# Shaping a nanobody against a Spirochaetota UPF0235 protein

The target is UPF0235 protein A2014_05495, from unclassified Spirochaetota. The site centres on a helix rich in small and nonpolar residues, together with neighbouring strands, loops and the C-terminal tail.

Target sequence: MILEKNGGVTADIKVVPRSKRAAVEVDGENITLRITAPPVDGKANDAVTAGLSSLLGVPKRDISIVRGQTSRNKTVEIRGVGKVELISRLGKAGR

Starting nanobody: QVQLQESGGGLVQPGGSLRLSCAASGFADDNYILRWYRQAPGEEREFVAFILGILGLTNYADSVKGRFTISRDNGKNTLYLQMNSLKPEDTAVYFCVARRGFSPDSWGQGTQVTVSS

Structure prediction before any mutation:
Amino acid sequence: MILEKNGGVTADIKVVPRSKRAAVEVDGENITLRITAPPVDGKANDAVTAGLSSLLGVPKRDISIVRGQTSRNKTVEIRGVGKVELISRLGKAGR
Amino acid sequence: QVQLQESGGGLVQPGGSLRLSCAASGFADDNYILRWYRQAPGEEREFVAFILGILGLTNYADSVKGRFTISRDNGKNTLYLQMNSLKPEDTAVYFCVARRGFSPDSWGQGTQVTVSS
Repeated sequence: MILEKNGGVTADIKVVPRSKRAAVEVDGENITLRITAPPVDGKANDAVTAGLSSLLGVPKRDISIVRGQTSRNKTVEIRGVGKVELISRLGKAGR
Repeated sequence: QVQLQESGGGLVQPGGSLRLSCAASGFADDNYILRWYRQAPGEEREFVAFILGILGLTNYADSVKGRFTISRDNGKNTLYLQMNSLKPEDTAVYFCVARRGFSPDSWGQGTQVTVSS
């Protein structure tokens, strides 16, 4: 689920640890971030927000995990990007 | 802004291999998107591969999947492109490109790869 709100979006992202390879998967509004590392903790959340900053071209301070800090299913608030642009940039996976 | 310099291009026969290097003035951390692009004469630049170390992500153009491998050294200042099973259609100038966060892209000057009998 991706919802537009005041100058950005709120997006639900599934983080899948211990994957064979890392990937960003976008299927409609379903976003999955596969990582090779073990399950997420506070420092892993920092890596997710920093990586999203680079993938999206958005300042890191404009990205925050607002729900699911200790869960694989995270809700992320991202300012400065719309829904269509978010899906497009993540679907390119850095292309 | 990081400065980039490619090397390792040259003339190679079909089926051969080359390893391109991209020396950087310095990467501050793992959070650079590092890419290889290529451009053949008269064509637009074409995405080849990318790596984002902080997430462990790599991706490749379909035309090079299984033949090319992007990597980065442990010192984190050199980007590589290992090119195997080279074909004449891989002939191009290859560029490395770097970006951190929302900064503008930094481009290298390019290195020529020519695949010919």

Every structure here, like every shift in binding, comes from computation rather than experiment. Numbering runs sequentially along each chain, and residues belong to the nanobody unless assigned to the target. Each design is compared with the parent sequence, the best one so far.

## Phenylalanine 50 to isoleucine, leucine 57 to phenylalanine, arginine 99 to asparagine

Phe50 rests on target Ala93 and Gly94, Leu57 covers target Ala22, Ala23, Val24 and Leu55, and Arg99 hydrogen-bonds to the backbone of target Ser54. What happens when all three change?

Predicted affinity decreases sharply, and the parent sequence stays. With no reliable pose, we cannot say which change is responsible.

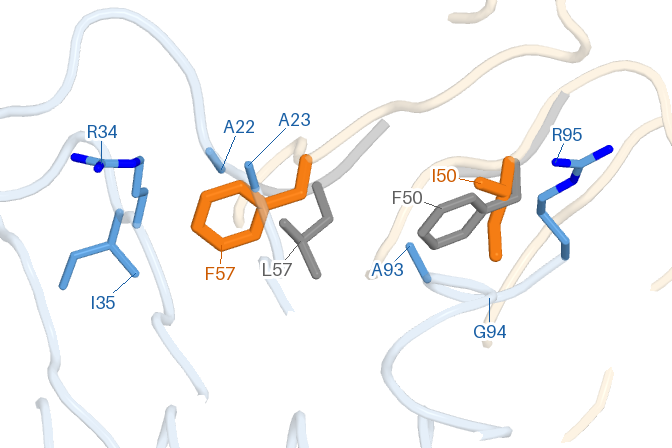
Leucine 57 to phenylalanine and phenylalanine 50 to isoleucine, overlaid on the parent pose near target Ala22 and Gly94, with old side chains gray, new ones orange and target residues blue. Here and below, any dashes link polar atoms that lie close in one sampled model; a bond that most other predictions lack is treated as absent in the text.

## Leucine 52 to isoleucine, leucine 57 to valine

In CDR2, Leu52 lies against target Gly51, Ser54 and Leu55, sharing the last with Leu57. Can similar nonpolar residues stand in for these leucines?

The design is far inferior by the score, and its placement is uncertain. Both replacements branch close to the backbone, so shape may matter beyond hydrophobicity.

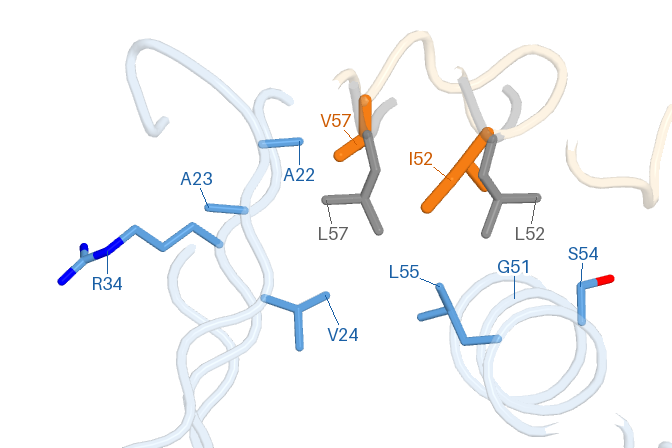
Leucine 57 to valine and leucine 52 to isoleucine, overlaid on the parent pose near target Ala23, Gly51 and Leu55.

## Arginine 35 to glutamine, arginine 99 to tyrosine, phenylalanine 102 to threonine

Arg35 grazes target Gly94 and Arg95, Arg99 bonds to target Ser54, and Phe102 covers target Gly57, Val58 and Pro59. How does replacing two charges and a ring play out?

Predicted affinity decreases greatly. No dependable complex emerges, so a lost hydrogen bond or lost packing is only a possible cause.

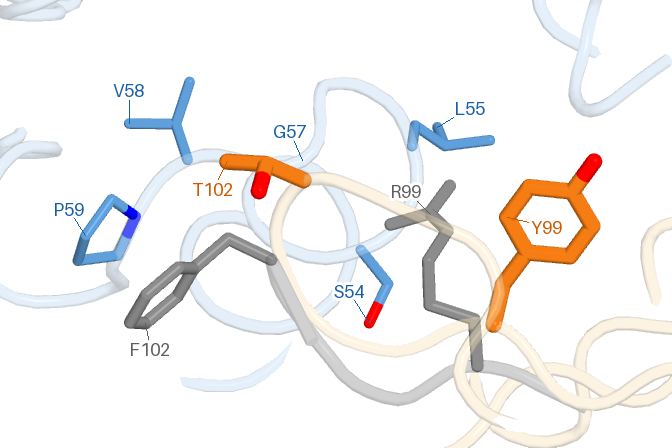
Phenylalanine 102 to threonine and arginine 99 to tyrosine, overlaid on the parent pose near target Ser54, Val58 and Pro59.

## Phenylalanine 102 to aspartate

What if only the CDR3 ring over target Gly57, Val58 and Pro59 changes, becoming a small acid?

Predicted affinity increases, and this becomes the parent sequence. Asp102 still touches target Val58 and Pro59, while Ile33 gains contact with target Gly94. The carboxylate may suit the positive charge of target Lys60 and Arg61, next along the chain, although no salt bridge appears.

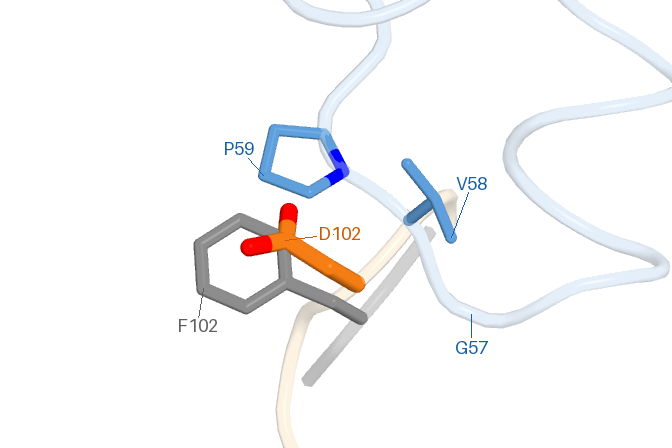
Phenylalanine 102 to aspartate beside target Gly57, Val58 and Pro59.

## Asparagine 31 to alanine, leucine 57 to isoleucine

Asn31 in CDR1 hydrogen-bonds to target Ala50 and Ser54, and Leu57 spans target Ala22 to Val24 and Leu55. What follows from trimming one and reshaping the other?

Predicted affinity is essentially unchanged, so neither change is kept. Ala31 retains only the backbone bond to target Ser54, and Ile57 touches only target Ala22 and Ala23. New contacts, Ile33 with target Ser54 and Phe50 with target Leu55, may compensate.

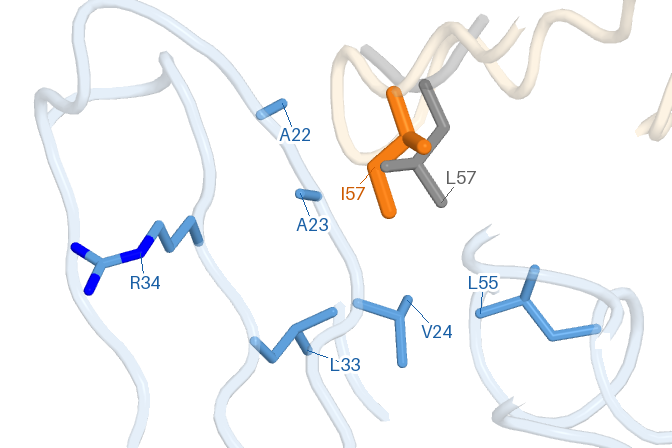
Leucine 57 to isoleucine beside target Ala22, Ala23, Val24 and Leu55.

## Isoleucine 33 to tyrosine, arginine 35 to isoleucine

In the parent sequence, Ile33 touches target Gly94 and Arg35 hydrogen-bonds to that residue's backbone. How does the tail receive a ring and a nonpolar neighbour?

By the score, this design is far inferior, with no trustworthy pose. Tyrosine may crowd the tail, and an isoleucine side chain cannot supply arginine's hydrogen bond.

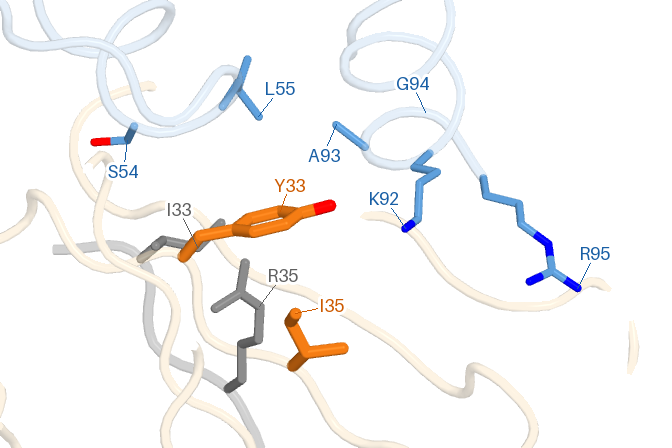
Isoleucine 33 to tyrosine and arginine 35 to isoleucine near target Ala93, Gly94 and Arg95.

## Isoleucine 33 to leucine, serine 103 to aspartate

Ile33 meets target Gly94, while Ser103 in CDR3 has no lasting target contact. Does it matter if we move a methyl branch and add an acid?

Predicted affinity increases, and both changes are carried forward. Leu33 still meets target Gly94, Asp103 finds no steady partner, and Phe50 gains target Leu55. Leucine may help that ring settle, or the added charge may act at a distance; this design cannot separate the two.

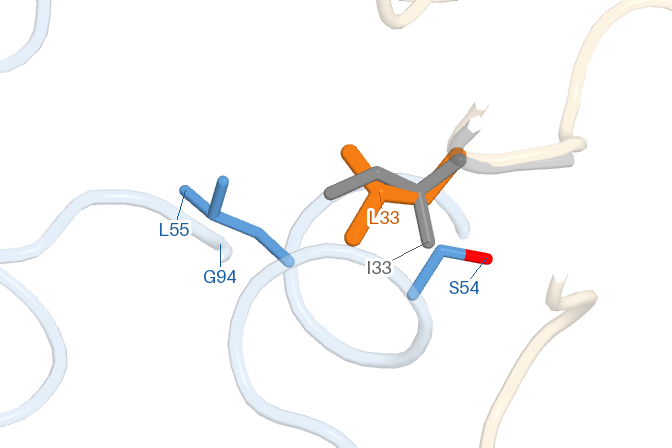
Isoleucine 33 to leucine near target Ser54, Leu55 and Gly94.

## Isoleucine 54 to valine, glycine 56 to aspartate, leucine 57 to isoleucine

Ile54 touches target Ala47, Gly56 skims target Ala22 and Thr36, and Leu57 covers target Ala22 to Val24 and Leu55. What does reworking this stretch of CDR2 do?

The design is about level by the score and is set aside. Asp56 hydrogen-bonds to target Thr36, Val54 adds target Ala50, and binder Leu55 reaches target Ala47. Losses may cancel these gains: Ile57 misses target Val24 and Leu55, and Asn31 gives up its side-chain hydrogen bonds.

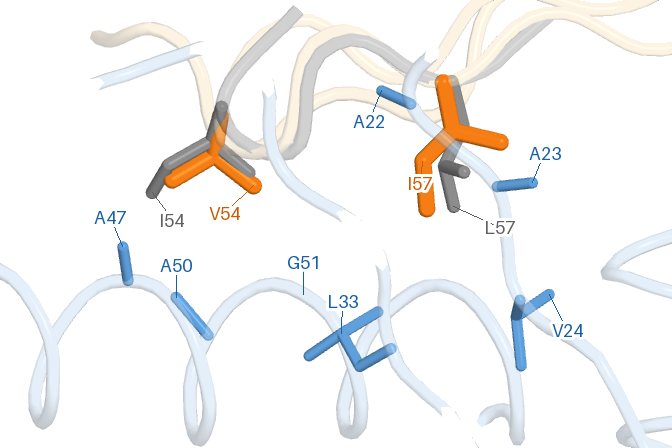
Leucine 57 to isoleucine and isoleucine 54 to valine near target Ala23, Ala47 and Ala50.

## Leucine 55 to phenylalanine, glycine 56 to lysine, glycine 101 to tyrosine

Binder Leu55 touches target Leu33 and Gly51, Gly56 skims target Ala22 and Thr36, and the Gly101 backbone bonds to target Ser54. What comes of enlarging all three?

Predicted affinity holds about steady, and the parent sequence remains. Phe55 adds target Val48, Lys56 stays peripheral, and Tyr101 keeps the backbone bond while reaching target Ala50, Ser53 and Lys60. Asn31 again loses its side-chain bonds, perhaps offsetting the extra packing.

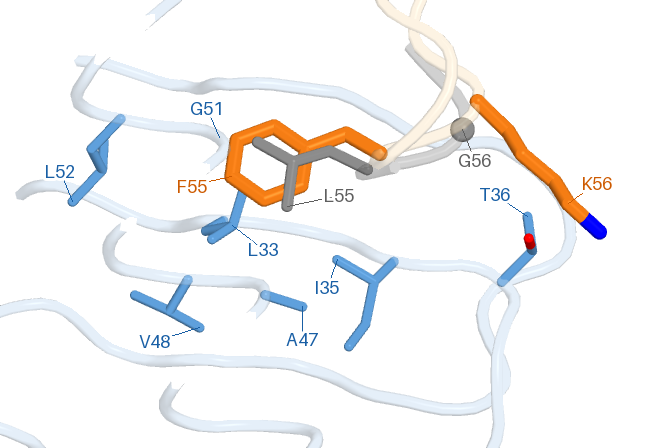
Leucine 55 to phenylalanine and glycine 56 to lysine near target Leu33, Thr36 and Val48.

## Leucine 33 to tryptophan, leucine 52 to tyrosine, leucine 57 to arginine

These leucines meet, respectively, the target's Gly94, its Gly51 and Leu55, and its patch around Ala23. Is there room for two aromatics and a charge?

Predicted affinity decreases steeply, and the nanobody has no convincing placement. Crowding and a charge against nonpolar surface are both plausible causes.

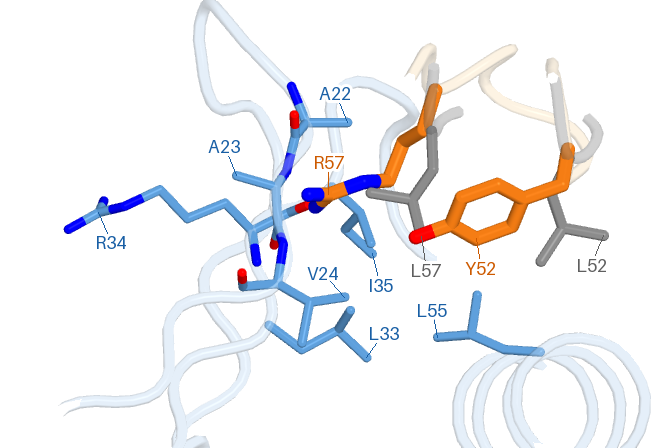
Leucine 57 to arginine and leucine 52 to tyrosine, overlaid on the parent pose near target Ala23, Val24 and Leu55.

## Arginine 35 to asparagine, leucine 52 to methionine, asparagine 59 to glutamate

Arg35 and Asn59 only brush the target's tail, while Leu52 sits on target Gly51 and Leu55. How does flexible methionine fare alongside two polar swaps?

The result is far inferior by the score, with its geometry unresolved. Methionine may fit the helix less snugly, though the altered charges could also contribute.

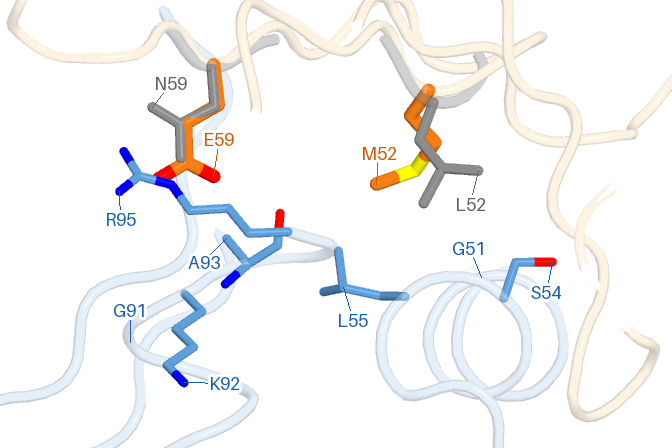
Leucine 52 to methionine and asparagine 59 to glutamate, overlaid on the parent pose near target Gly51, Leu55 and Arg95.

## Glycine 53 to leucine, isoleucine 54 to valine, leucine 55 to phenylalanine

Gly53 has no steady partner, Ile54 touches target Ala47, and binder Leu55 meets target Leu33 and Gly51. What happens when these neighbours change together?

Predicted affinity increases, and all three enter the parent sequence. Phe55 nestles among target Leu33, Ile35, Val48, Gly51 and Leu52, and its backbone hydrogen-bonds to that of target Thr36. Val54 keeps target Ala47 and Leu53 makes no lasting contact, while Asn31 loses two hydrogen bonds and Leu57 loses target Val24.

Filling this nonpolar pocket probably helps. Yet Phe55 and Val54 each appeared earlier without a net gain, so the combination may matter, perhaps with Leu53 shaping the loop.

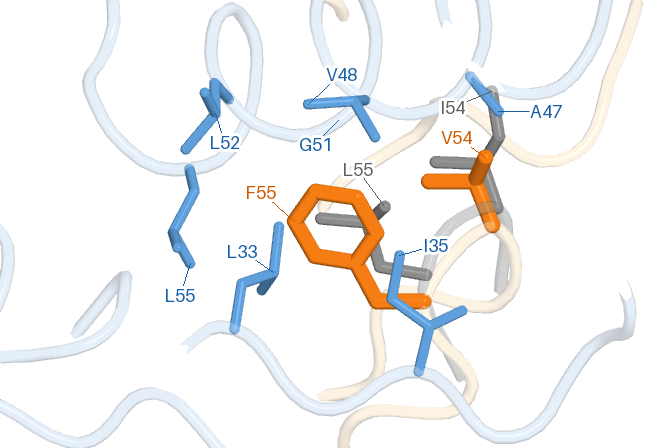
Leucine 55 to phenylalanine and isoleucine 54 to valine near target Leu33, Ile35, Ala47 and Val48.

## Leucine 52 to isoleucine, valine 54 to arginine, glycine 56 to leucine

Leu52 rests on target Gly51 and Leu55, Val54 on target Ala47, and Gly56 lies near target Ala22 and Thr36. How does the loop respond to new branching, charge and bulk?

A large decrease in predicted affinity follows, without a credible pose. Any of the three could disturb the loop around Phe55.

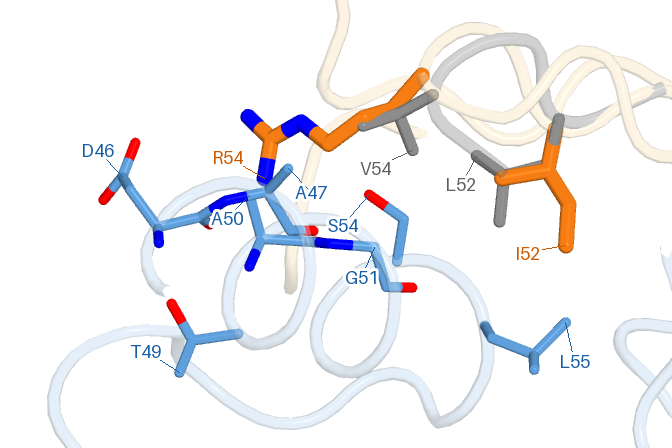
Leucine 52 to isoleucine and valine 54 to arginine, overlaid on the parent pose near target Asp46, Ala47 and Gly51.

## Leucine 52 to tryptophan, leucine 57 to phenylalanine, aspartate 102 to valine

Both leucines touch target Leu55, and Asp102 meets target Val58 and Pro59. Would more nonpolar surface suit these spots?

This design is far inferior by the score and cannot be placed reliably. The rings may be too large, and valine removes the aspartate favored earlier.

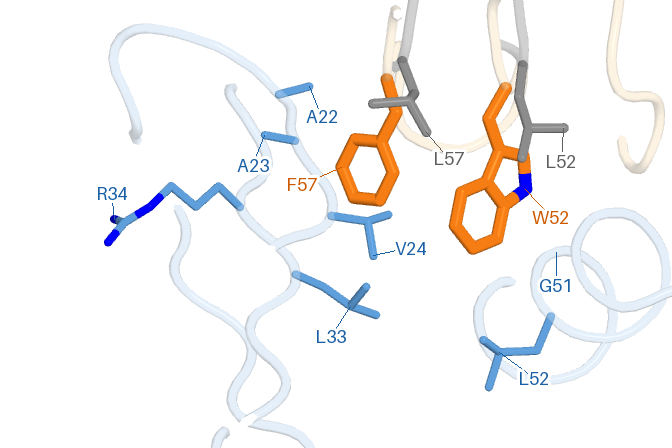
Leucine 57 to phenylalanine and leucine 52 to tryptophan near target Ala23, Leu33 and Gly51.

## Arginine 35 to phenylalanine, leucine 52 to isoleucine, glycine 56 to aspartate

Arg35 grazes the target's tail and Gly56 its Ala22 and Thr36, while Leu52 lies on its helix. What if both light contacts change along with the close one?

Predicted affinity decreases markedly, leaving no clear pose. Every design replacing Leu52 has fared badly, which suggests a tight fit, though it never changes alone.

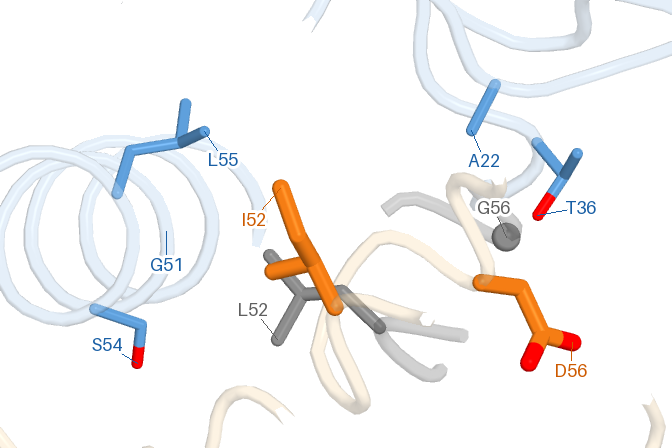
Leucine 52 to isoleucine and glycine 56 to aspartate near target Thr36, Gly51 and Leu55.

## Glycine 56 to alanine

Gly56 hardly reaches target Ala22 and Thr36. Does one added methyl group register?

Predicted affinity decreases sharply, so glycine stays. Ala56 makes the same faint contacts and Asp102 gains target Gly57, but Phe55 loses both target Leu52 and the backbone bond to target Thr36. Glycine may permit a backbone shape that seats the ring. Aspartate and lysine were tolerated here in an earlier parent sequence, which had no such bond to lose.

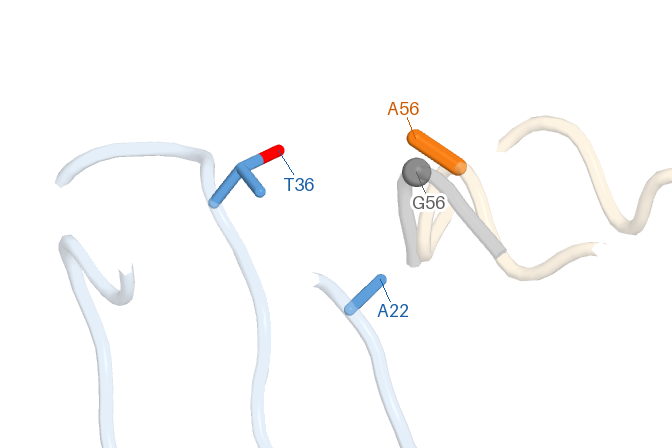
Glycine 56 to alanine beside target Ala22 and Thr36.

## Phenylalanine 55 to glutamate, glycine 56 to alanine, aspartate 102 to phenylalanine

Phe55 fills the pocket, Gly56 skims target Thr36, and Asp102 touches target Val58 and Pro59. What if ring and acid trade places, with alanine at 56?

The design is far inferior by the score, and no firm pose forms. Burying glutamate is probably costly, and the other two changes are each already disfavored in single comparisons.

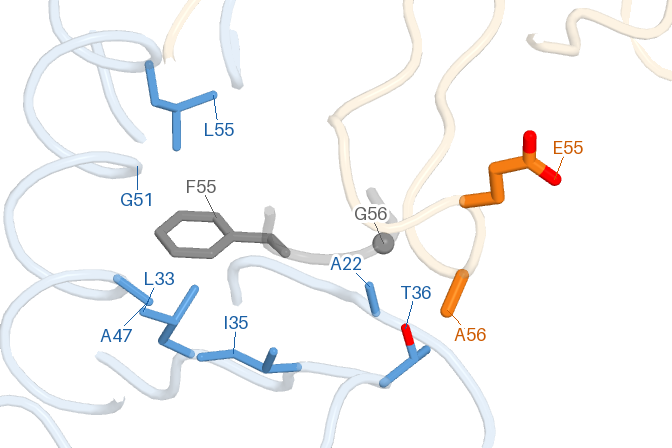
Phenylalanine 55 to glutamate and glycine 56 to alanine, overlaid on the parent pose near target Leu33, Ile35 and Thr36.

## Leucine 33 to asparagine, phenylalanine 50 to lysine

Binder Leu33 touches target Gly94, and Phe50 bridges target Leu55, Ala93 and Gly94. Can polar side chains serve here?

Predicted affinity decreases greatly, and the parent sequence stands. The arrangement is uncertain, but losing nonpolar cover between helix and tail is a reasonable explanation.

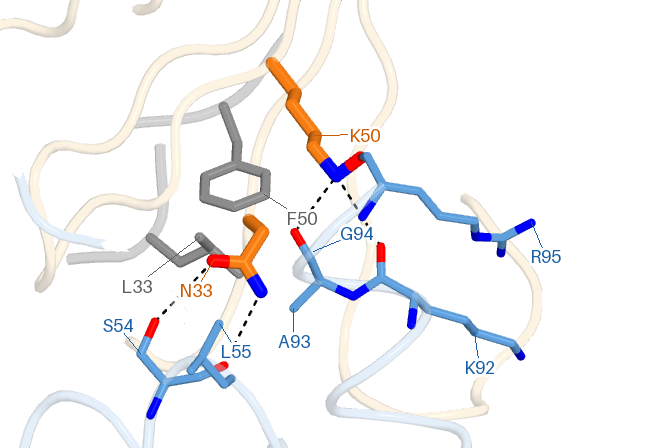
Phenylalanine 50 to lysine and leucine 33 to asparagine near target Leu55, Ala93 and Gly94.

## What this target wants

The best design carries Leu33, Leu53, Val54, Phe55, Asp102 and Asp103. It is far superior to the start by the score, and its interface is confidently predicted.

Its sequence: QVQLQESGGGLVQPGGSLRLSCAASGFADDNYLLRWYRQAPGEEREFVAFILLVFGLTNYADSVKGRFTISRDNGKNTLYLQMNSLKPEDTAVYFCVARRGDDPDSWGQGTQVTVSS

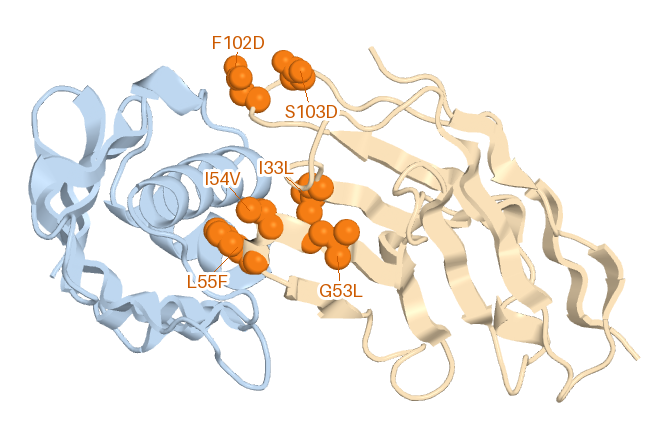
The whole final complex, with the target pale blue, the nanobody pale orange and side chains that differ from the start as orange spheres.

The predictions favor a nonpolar CDR2 core: an aromatic at 55 in the pocket lined by target Leu33, Ile35, Val48 and Leu52, with glycine at 56 beside it. Leucines at 52 and 57 and a modest aliphatic residue at 54 cover the helix and adjoining patch, while Phe50, binder Leu33 and framework Phe47 meet the tail.

Around that core, Asn31, Arg99 and Gly101 hydrogen-bond to target Ser54, and the Tyr60 backbone bonds to target Arg95. At 102, aspartate is favored over phenylalanine.

The predictions argue against alanine at 56 in this loop, replacing binder Leu52, aromatics at 33 or 57, and charges in the nonpolar core. Only the preferences at 56 and 102 rest on single changes; the rest are inferred from combinations.